# Minibinder variants against RsfS

The target was the ribosomal silencing factor RsfS from Gammaproteobacteria.

Target sequence: MQSKTLREFIIDKLDDLKGDAIVAIDVQGKSDITDCMILCTGTSTRHVSALADNLIQESRLAGIRALGTEGQKLSDWVVIDFGEVIVHVMQEESRRVYELEALWSE

Starting binder sequence: MSEREKRKLRHIEYAVRNTIALQRFALRRILESDDPEVIEEMKKRRIRIVKRFFRTLRRLERLP

The predicted pose of the binder on its target:
């Protein structure tokens, strides 16, 4: 699956469960490891867990297997690595604290 | 500690956490795979992850 199609799939699944502040950052010229990063905010640790679990499950059903995932135990911040796209599902406090968008902005 | 310094420490923390996670994912694929093309691609990816980590540190050095 191409990164553009994969990006659209991921955003759709995060939106299905009401993921908040979904942002896709095209890092192709800014990162050697991935074409796109997707940030998504969950309103609670339970919401973060649900967003991440649904995305992982739906991607498997679609024949898309992540390279790995981490952070589901605490669910304040989950990373899901699809290779061409890296997804960060973060509780609102973590989203504000880390300000990841600023890392790739000028 | 100032708010700018706290943000920089959080970005460093992110860079470390993210790098470690991505390295583990690639390594797991290497250890579990019998396909030499997958193994070689994951080895290349591990190198790219290290390069990105140092690029991130250099970018952080420039931020206020």
């Amino acid at each position: 699956m191409q990164s553009k199609t994969l990006r659209e799939f991921i955003i759709d699944k995060l939106d299905d469960l009401k993921g908040d502040a979904i942002v896709a950052i095209d890092v192709q010229g800014k990162s050697d490891i991935t074409d796109c990063m997707i940030l998504c905010t969950g309103t609670s640790t339970r919401h973060v867990s649900a967003l991440a679990d649904n995305l992982i499950q739906e991607s498997r059903l679609a024949g898309i297997r992540a390279l790995g995932t981490e952070g589901q135990k605490l669910s304040d911040w989950v990373v899901i690595d699809f290779g061409e796209v890296i997804v960060h599902v973060m509780q609102e406090e973590s989203r504000r604290v880390y300000e990841l968008e600023a890392l790739w902005s000028e | 500690m100032s708010e700018r310094e706290k943000r920089k420490l959080r970005h460093i923390e992110y860079a470390v956490r993210n790098t470690i996670a991505l390295q583990r994912f690639a390594l797991r694929r290497i250890l579990e795979s019998d396909d030499p093309e997958v193994i070689e691609e994951m080895k290349k990816r591990r190198i790219r992850i290290v390069k990105r980590f140092f690029r991130t540190l250099r970018r952080l050095e420039r931020l206020p």

All structures and binding outcomes described here were computed by a model, and none was measured.

## Step 1: Tyr14 to Gln

Changing binder Tyr14 to Gln was predicted to be damaging relative to the starting design, which served as the template. From helix 1, the tyrosine had rested against target Trp77, His88, Tyr98, Leu100 and Leu103 and hydrogen-bonded to His88. The model could not place the variant reliably. Glutamine can form hydrogen bonds, but it probably could not replace a broad ring in this largely nonpolar patch. Tyr14 stayed.

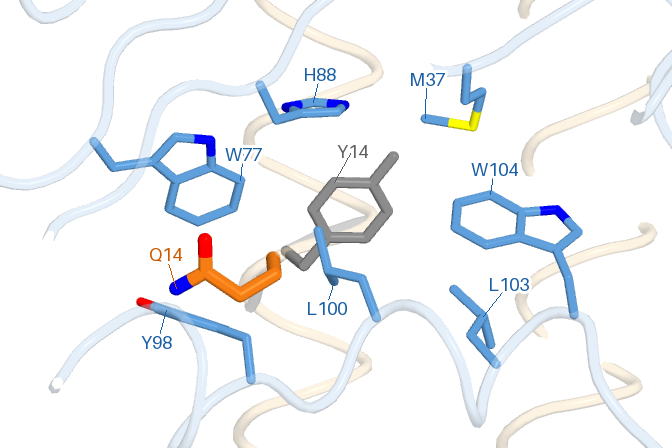
Binder Tyr14 (gray) to Gln (orange), overlaid on the template's pose, with target residues including Trp77, His88 and Leu103 in blue. Throughout, dashed lines are the polar contacts of just the one model drawn; the text goes by what most predictions agree on, which may be fewer bonds.

## Step 2: Arg10 to Glu

With Arg10 changed to Glu on helix 1, the binder ranked far lower. The arginine had leaned on target Val97, whereas the variant yielded no trustworthy complex. That contact alone did not explain so large a loss, though an acid may have been repelled by nearby target Glu99. The edit was dropped.

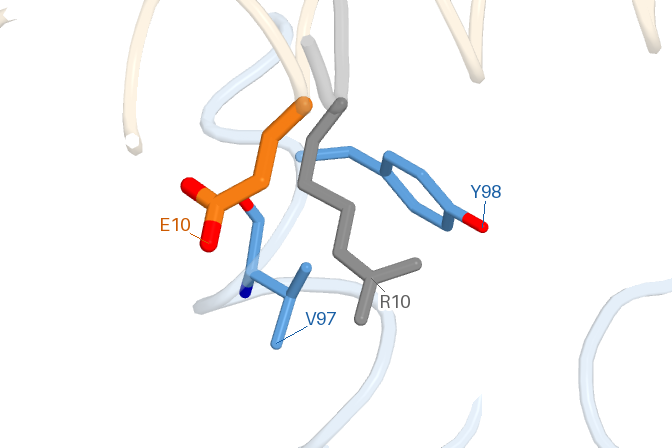
Binder Arg10 to Glu, beside target Val97 and Tyr98.

## Step 3: Ala21 to Ser

Ala21 to Ser made the binder less likely to bind, by the model. This helix 1 alanine had only grazed target Glu70 and Val79, and the variant's placement was uncertain. A hydroxyl may have been costly to shield from water next to the valine. The template kept alanine.

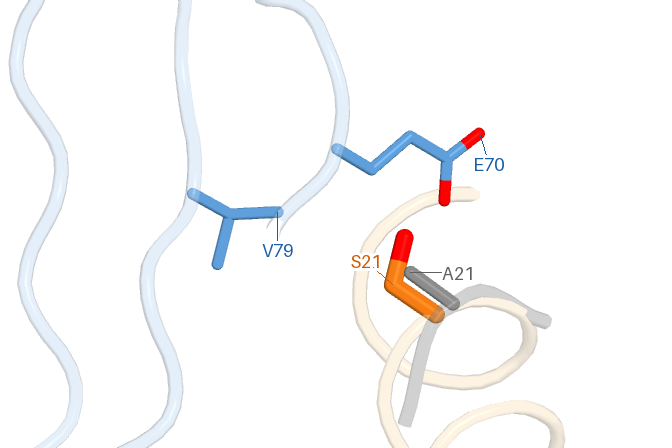
Binder Ala21 to Ser, overlaid on the template's pose near target Glu70 and Val79.

## Step 4: Arg45 to His

The binder carrying Arg45 to His was predicted to bind far worse. From helix 2, the arginine had formed a salt bridge with target Asp81, hydrogen-bonded to the backbone of Ile33 and Gly83, and lain against Leu67 and Gly83. No dependable pose emerged with histidine, which is shorter and mostly uncharged and so probably could not serve the same partners. Arg45 was retained.

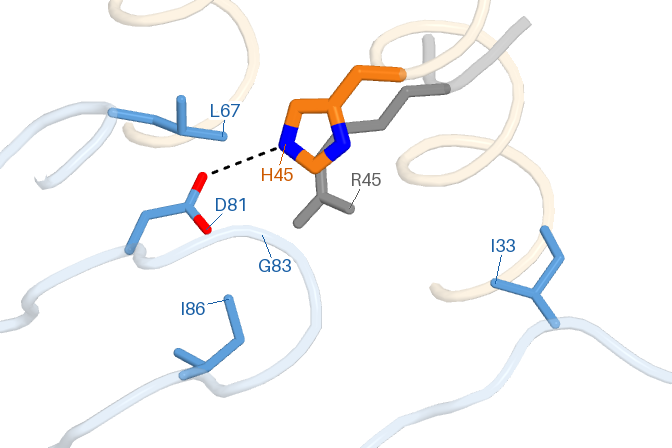
Binder Arg45 to His, among target Ile33, Leu67, Asp81 and Gly83.

## Step 5: Arg45 to Leu

Binder Arg45 to Leu was predicted to be severely damaging. The model did not settle on a bound arrangement. Leucine could in principle pack against target Leu67, but its side chain offers nothing to Asp81 or to backbone oxygens, suggesting that the arginine's polar tip mattered. The template was unchanged.

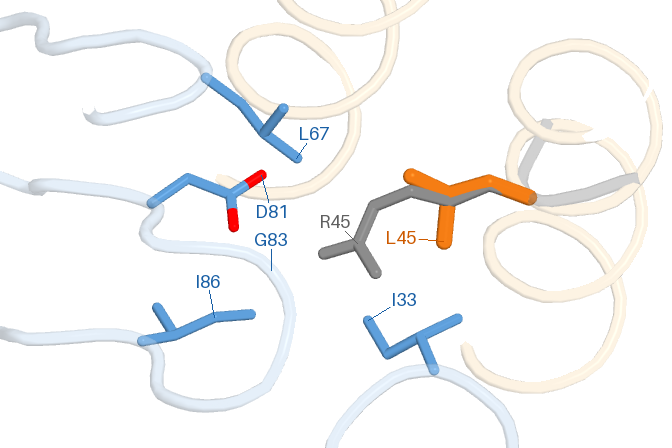
Binder Arg45 to Leu, overlaid on the template's pose with target Ile33, Leu67, Asp81 and Gly83.

## Step 6: Arg52 to Asn

With Arg52 changed to Asn on helix 2, the binder ranked far higher. Arginine had hydrogen-bonded to the backbone of target Lys30 and touched Ser31 and Ile33. Asparagine instead hydrogen-bonded to Ser31 and the backbone of Asp32, while nestling against Asp32 and Ile33. Its short amide can both donate and accept hydrogen bonds, and it seemed to match this target loop more closely than the long, flexible arginine. This variant became the template.

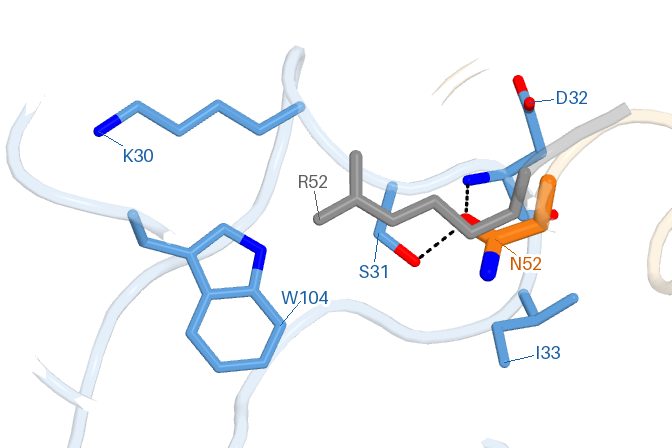
Binder Arg52 to Asn, beside target Lys30, Ser31, Asp32 and Ile33.

## Step 7: Tyr14 to Leu

By the model, Tyr14 to Leu left the binder much less likely to bind. In the new template, the tyrosine had contacted target Trp77, His88, Leu100 and Leu103, still hydrogen-bonding to His88. The leucine variant had no reliable pose. Together with step 1, this suggested that neither polarity nor hydrophobicity alone was enough here. The edit was discarded.

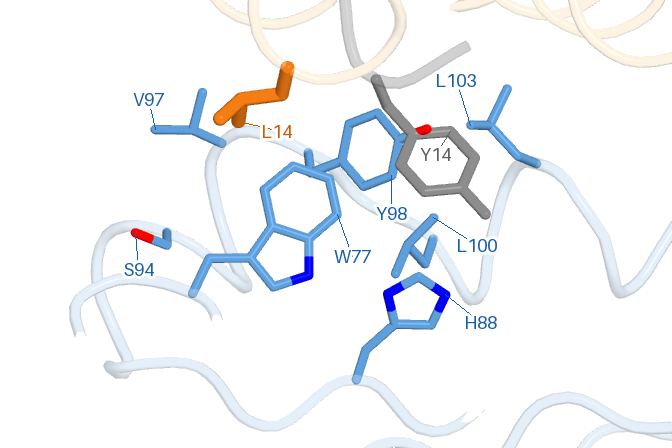
Binder Tyr14 to Leu, among target Trp77, His88, Tyr98, Leu100 and Leu103.

## Step 8: Arg17 to Gln

Binder Arg17 to Gln was predicted to be tolerated, ranking about level with the template. The helix 1 arginine had lain against target Trp77, while glutamine only brushed Gln72 and Tyr98. Binder Tyr14 also gained contact with target Tyr98. Either the arginine's packing contributed little or the new contact offset its loss. The template kept Arg17.

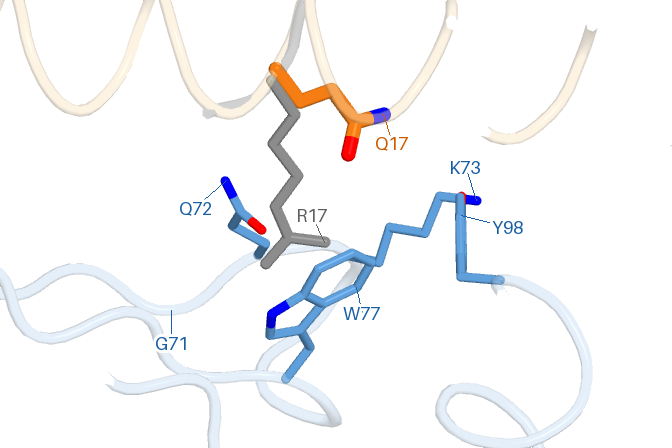
Binder Arg17 to Gln, near target Gln72, Trp77 and Tyr98.

## Step 9: Asn52 to Phe

The binder with Asn52 changed to Phe was predicted to bind worse. The ring touched target Ser31, Ile33, Met37 and Trp104, but the hydrogen bonds to Ser31 and Asp32 were gone. Binder Arg7 also lost contact with target Ala102, as did binder Leu22 with target Ile33. The added nonpolar packing apparently did not repay these losses, and Asn52 stayed.

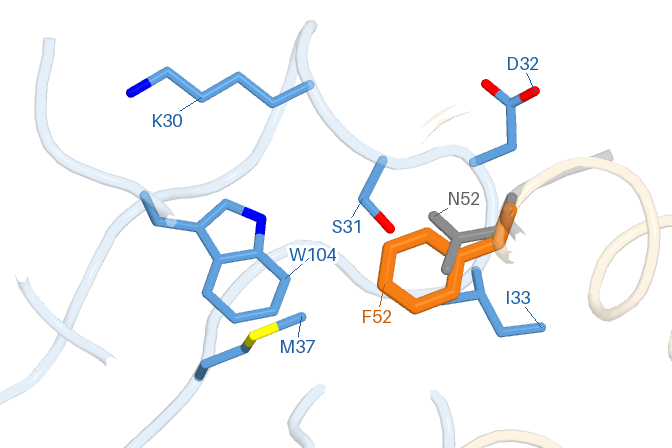
Binder Asn52 to Phe, with target Ser31, Asp32, Ile33, Met37 and Trp104.

## Step 10: Arg45 to Lys

Binder Arg45 to Lys ranked lower than the template. Lysine preserved the salt bridge with target Asp81 but lost the hydrogen bond to the Ile33 backbone and the contact with Leu67. Binder Met42 also came away from target Leu67. Charge thus appeared to do only part of the job, with arginine's branched, flat tip able to engage the acid and the backbone together. The edit was not kept.

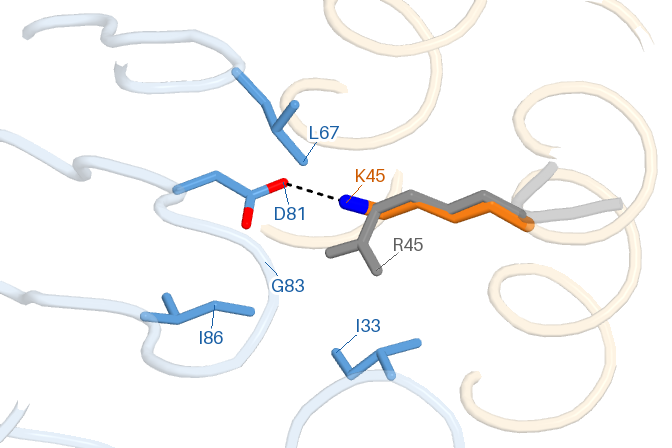
Binder Arg45 to Lys, near target Ile33, Leu67 and Asp81.

## Step 11: Tyr14 to Glu

Changing binder Tyr14 to Glu was predicted to be highly damaging. The variant could not be positioned with confidence. The edit removed the ring that had packed among target Trp77, His88, Leu100 and Leu103, and would probably have forced a charge into mostly nonpolar surroundings. Tyrosine remained in the template.

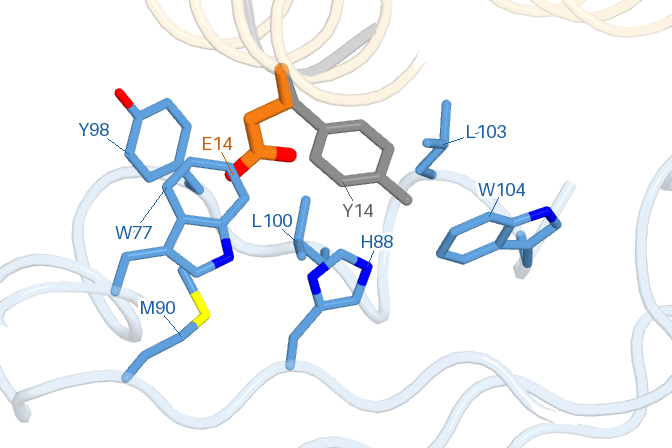
Binder Tyr14 to Glu, overlaid on the template's pose among target Trp77, His88, Leu100 and Leu103.

## Step 12: Asn52 to Leu

Asn52 to Leu gave a binder that ranked far lower. Leucine touched target Ile33 and Trp104 but lacked asparagine's hydrogen bonds to Ser31 and Asp32. Helix 1 contacts changed too: binder His11 and Tyr14 gained target Tyr98, and binder Ala21 gained target Glu70. Meanwhile, binder Arg7 and His11 lost target Ala102, and His11 lost its hydrogen bond to the backbone of target Glu99. Since leucine is close to asparagine in size, the result pointed to the amide's polarity as important. Asn52 was retained.

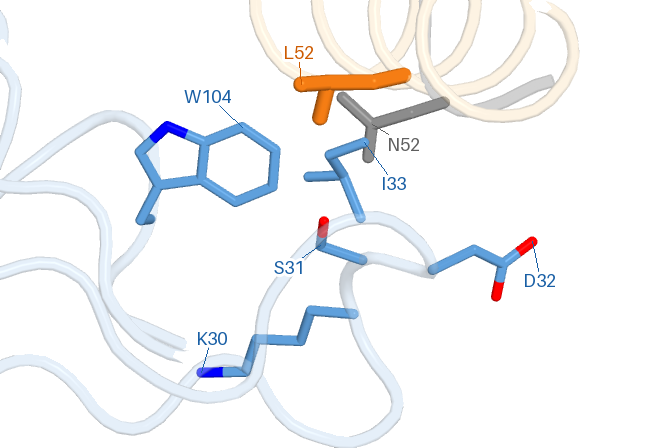
Binder Asn52 to Leu, beside target Ser31, Asp32, Ile33 and Trp104.

## Step 13: Phe25 to Asn

With Phe25 changed to Asn, the binder was predicted to bind much worse. The helix 1 ring had covered target strand residues Leu67, Gly68, Thr69, Glu70, Val79 and Asp81, of which asparagine reached only Gly68 and Thr69. Among other changes, binder Met42 lost target Leu67, and binder Arg59 came near the similarly charged target Lys30. A new salt bridge from binder Arg28 to target Glu70 did not compensate. A small polar residue probably covered this surface too poorly, and the edit was dropped.

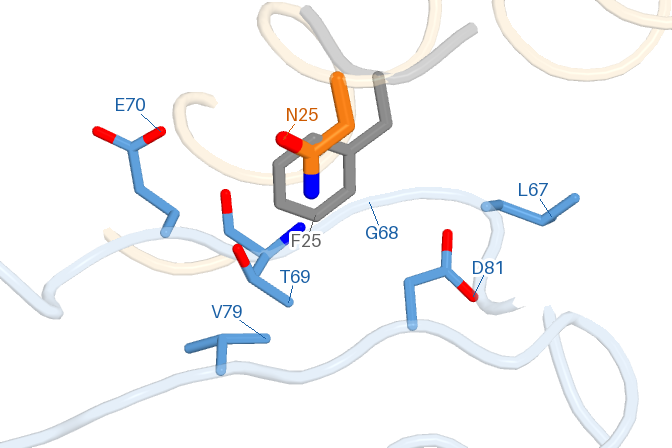
Binder Phe25 to Asn, over target Leu67, Gly68, Thr69, Glu70, Val79 and Asp81.

## Step 14: Phe25 to Ile

Binder Phe25 to Ile was predicted to be advantageous. Isoleucine held the ring's contacts except target Val79, and binder Ala21 now packed against both Val79 and Glu70. Binder Tyr14 gained target Tyr98, although binder Leu22 lost target Ile33 and binder Arg48 lost a hydrogen bond to the backbone of target Asp32. A more compact nonpolar side chain may have preserved coverage while letting helix 1 sit closer. The template now carried Ile25 and Asn52.

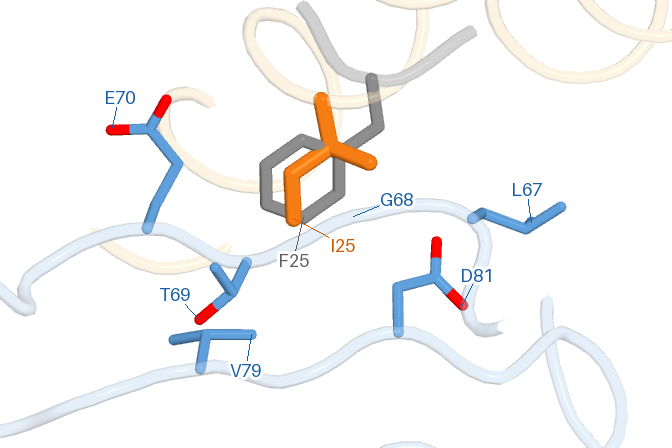
Binder Phe25 to Ile, with target Leu67, Gly68, Thr69, Glu70, Val79 and Asp81.

## Step 15: Leu60 to Ile

Leu60 to Ile, near the end of helix 2, made the binder more likely to bind, by the model. Both side chains touched target Leu103, so the visible differences lay with their neighbours. Binder Leu63 gained target Leu103, while binder Arg59 gained target Trp104 and exchanged a hydrogen bond to the backbone of target Glu106 for one to that of Ser105. Isoleucine branches closer to the main chain, which may have changed how the helix end was seated. Ile60 joined the template.

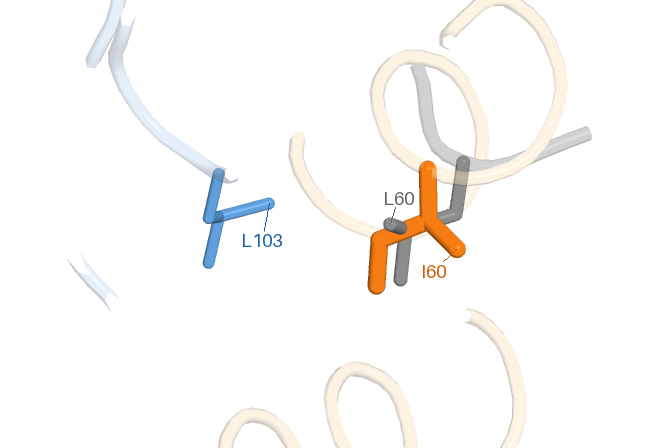
Binder Leu60 to Ile, next to target Leu103.

## Step 16: Asn52 to Tyr

Binder Asn52 to Tyr ranked lower. Tyrosine lay against target Ser31, Ile33 and Met37, without asparagine's hydrogen bonds to Ser31 and the Asp32 backbone. Binder Arg59 gained contact with target Leu103, and binder Ile49 lost target Ile33. The hydroxyl probably sat too far from the helix to stand in for the short amide. The template kept Asn52.

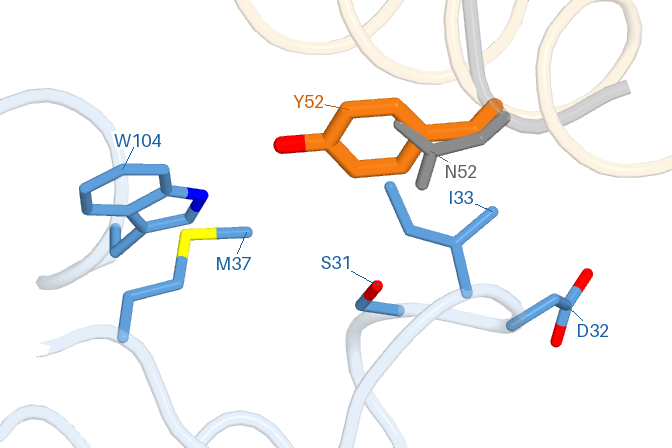
Binder Asn52 to Tyr, near target Ser31, Asp32, Ile33 and Met37.

## The resulting design

The best design combined Arg52 to Asn, Phe25 to Ile and Leu60 to Ile. It ranked far higher than the start, and its interface was predicted with confidence.

Final binder sequence: MSEREKRKLRHIEYAVRNTIALQRIALRRILESDDPEVIEEMKKRRIRIVKNFFRTLRRIERLP

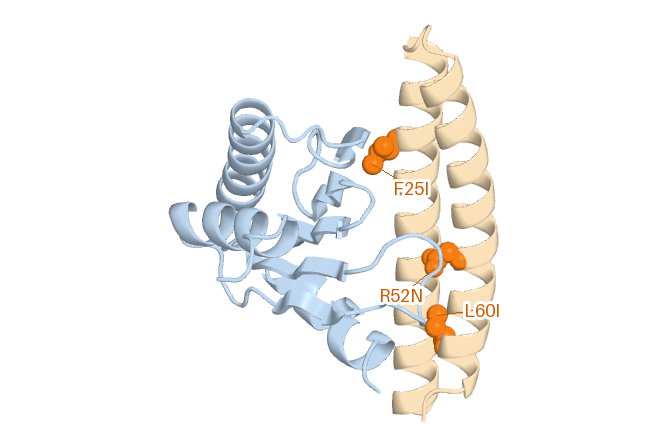
The whole final complex, with the target in pale blue, the binder in pale orange and the changed side chains Ile25, Asn52 and Ile60 as orange spheres.

## What the predictions favored against RsfS

On binder helix 1, the predictions favored tyrosine at position 14, with its ring among target Trp77, Tyr98, Leu100 and Leu103 and a hydrogen bond to His88. Position 25 called for nonpolar coverage of the target strand from Leu67 to Glu70, with isoleucine ahead of phenylalanine. Alanine was preferred to serine at position 21, and arginine strongly to glutamate at position 10. Position 17 accepted either arginine or glutamine.

On binder helix 2, they favored arginine at position 45, linking target Asp81 and the Ile33 backbone, and asparagine at position 52, hydrogen-bonding to the target loop at Ser31 and Asp32. Isoleucine ranked above leucine at position 60, against target Leu103.

The predictions argued against replacing binder Tyr14 with glutamine, leucine or glutamate, placing a small polar residue at position 25, or relying on charge alone at position 45. At position 52, they disfavored trading the short amide for arginine, leucine or an aromatic ring, even when the ring reached new target residues.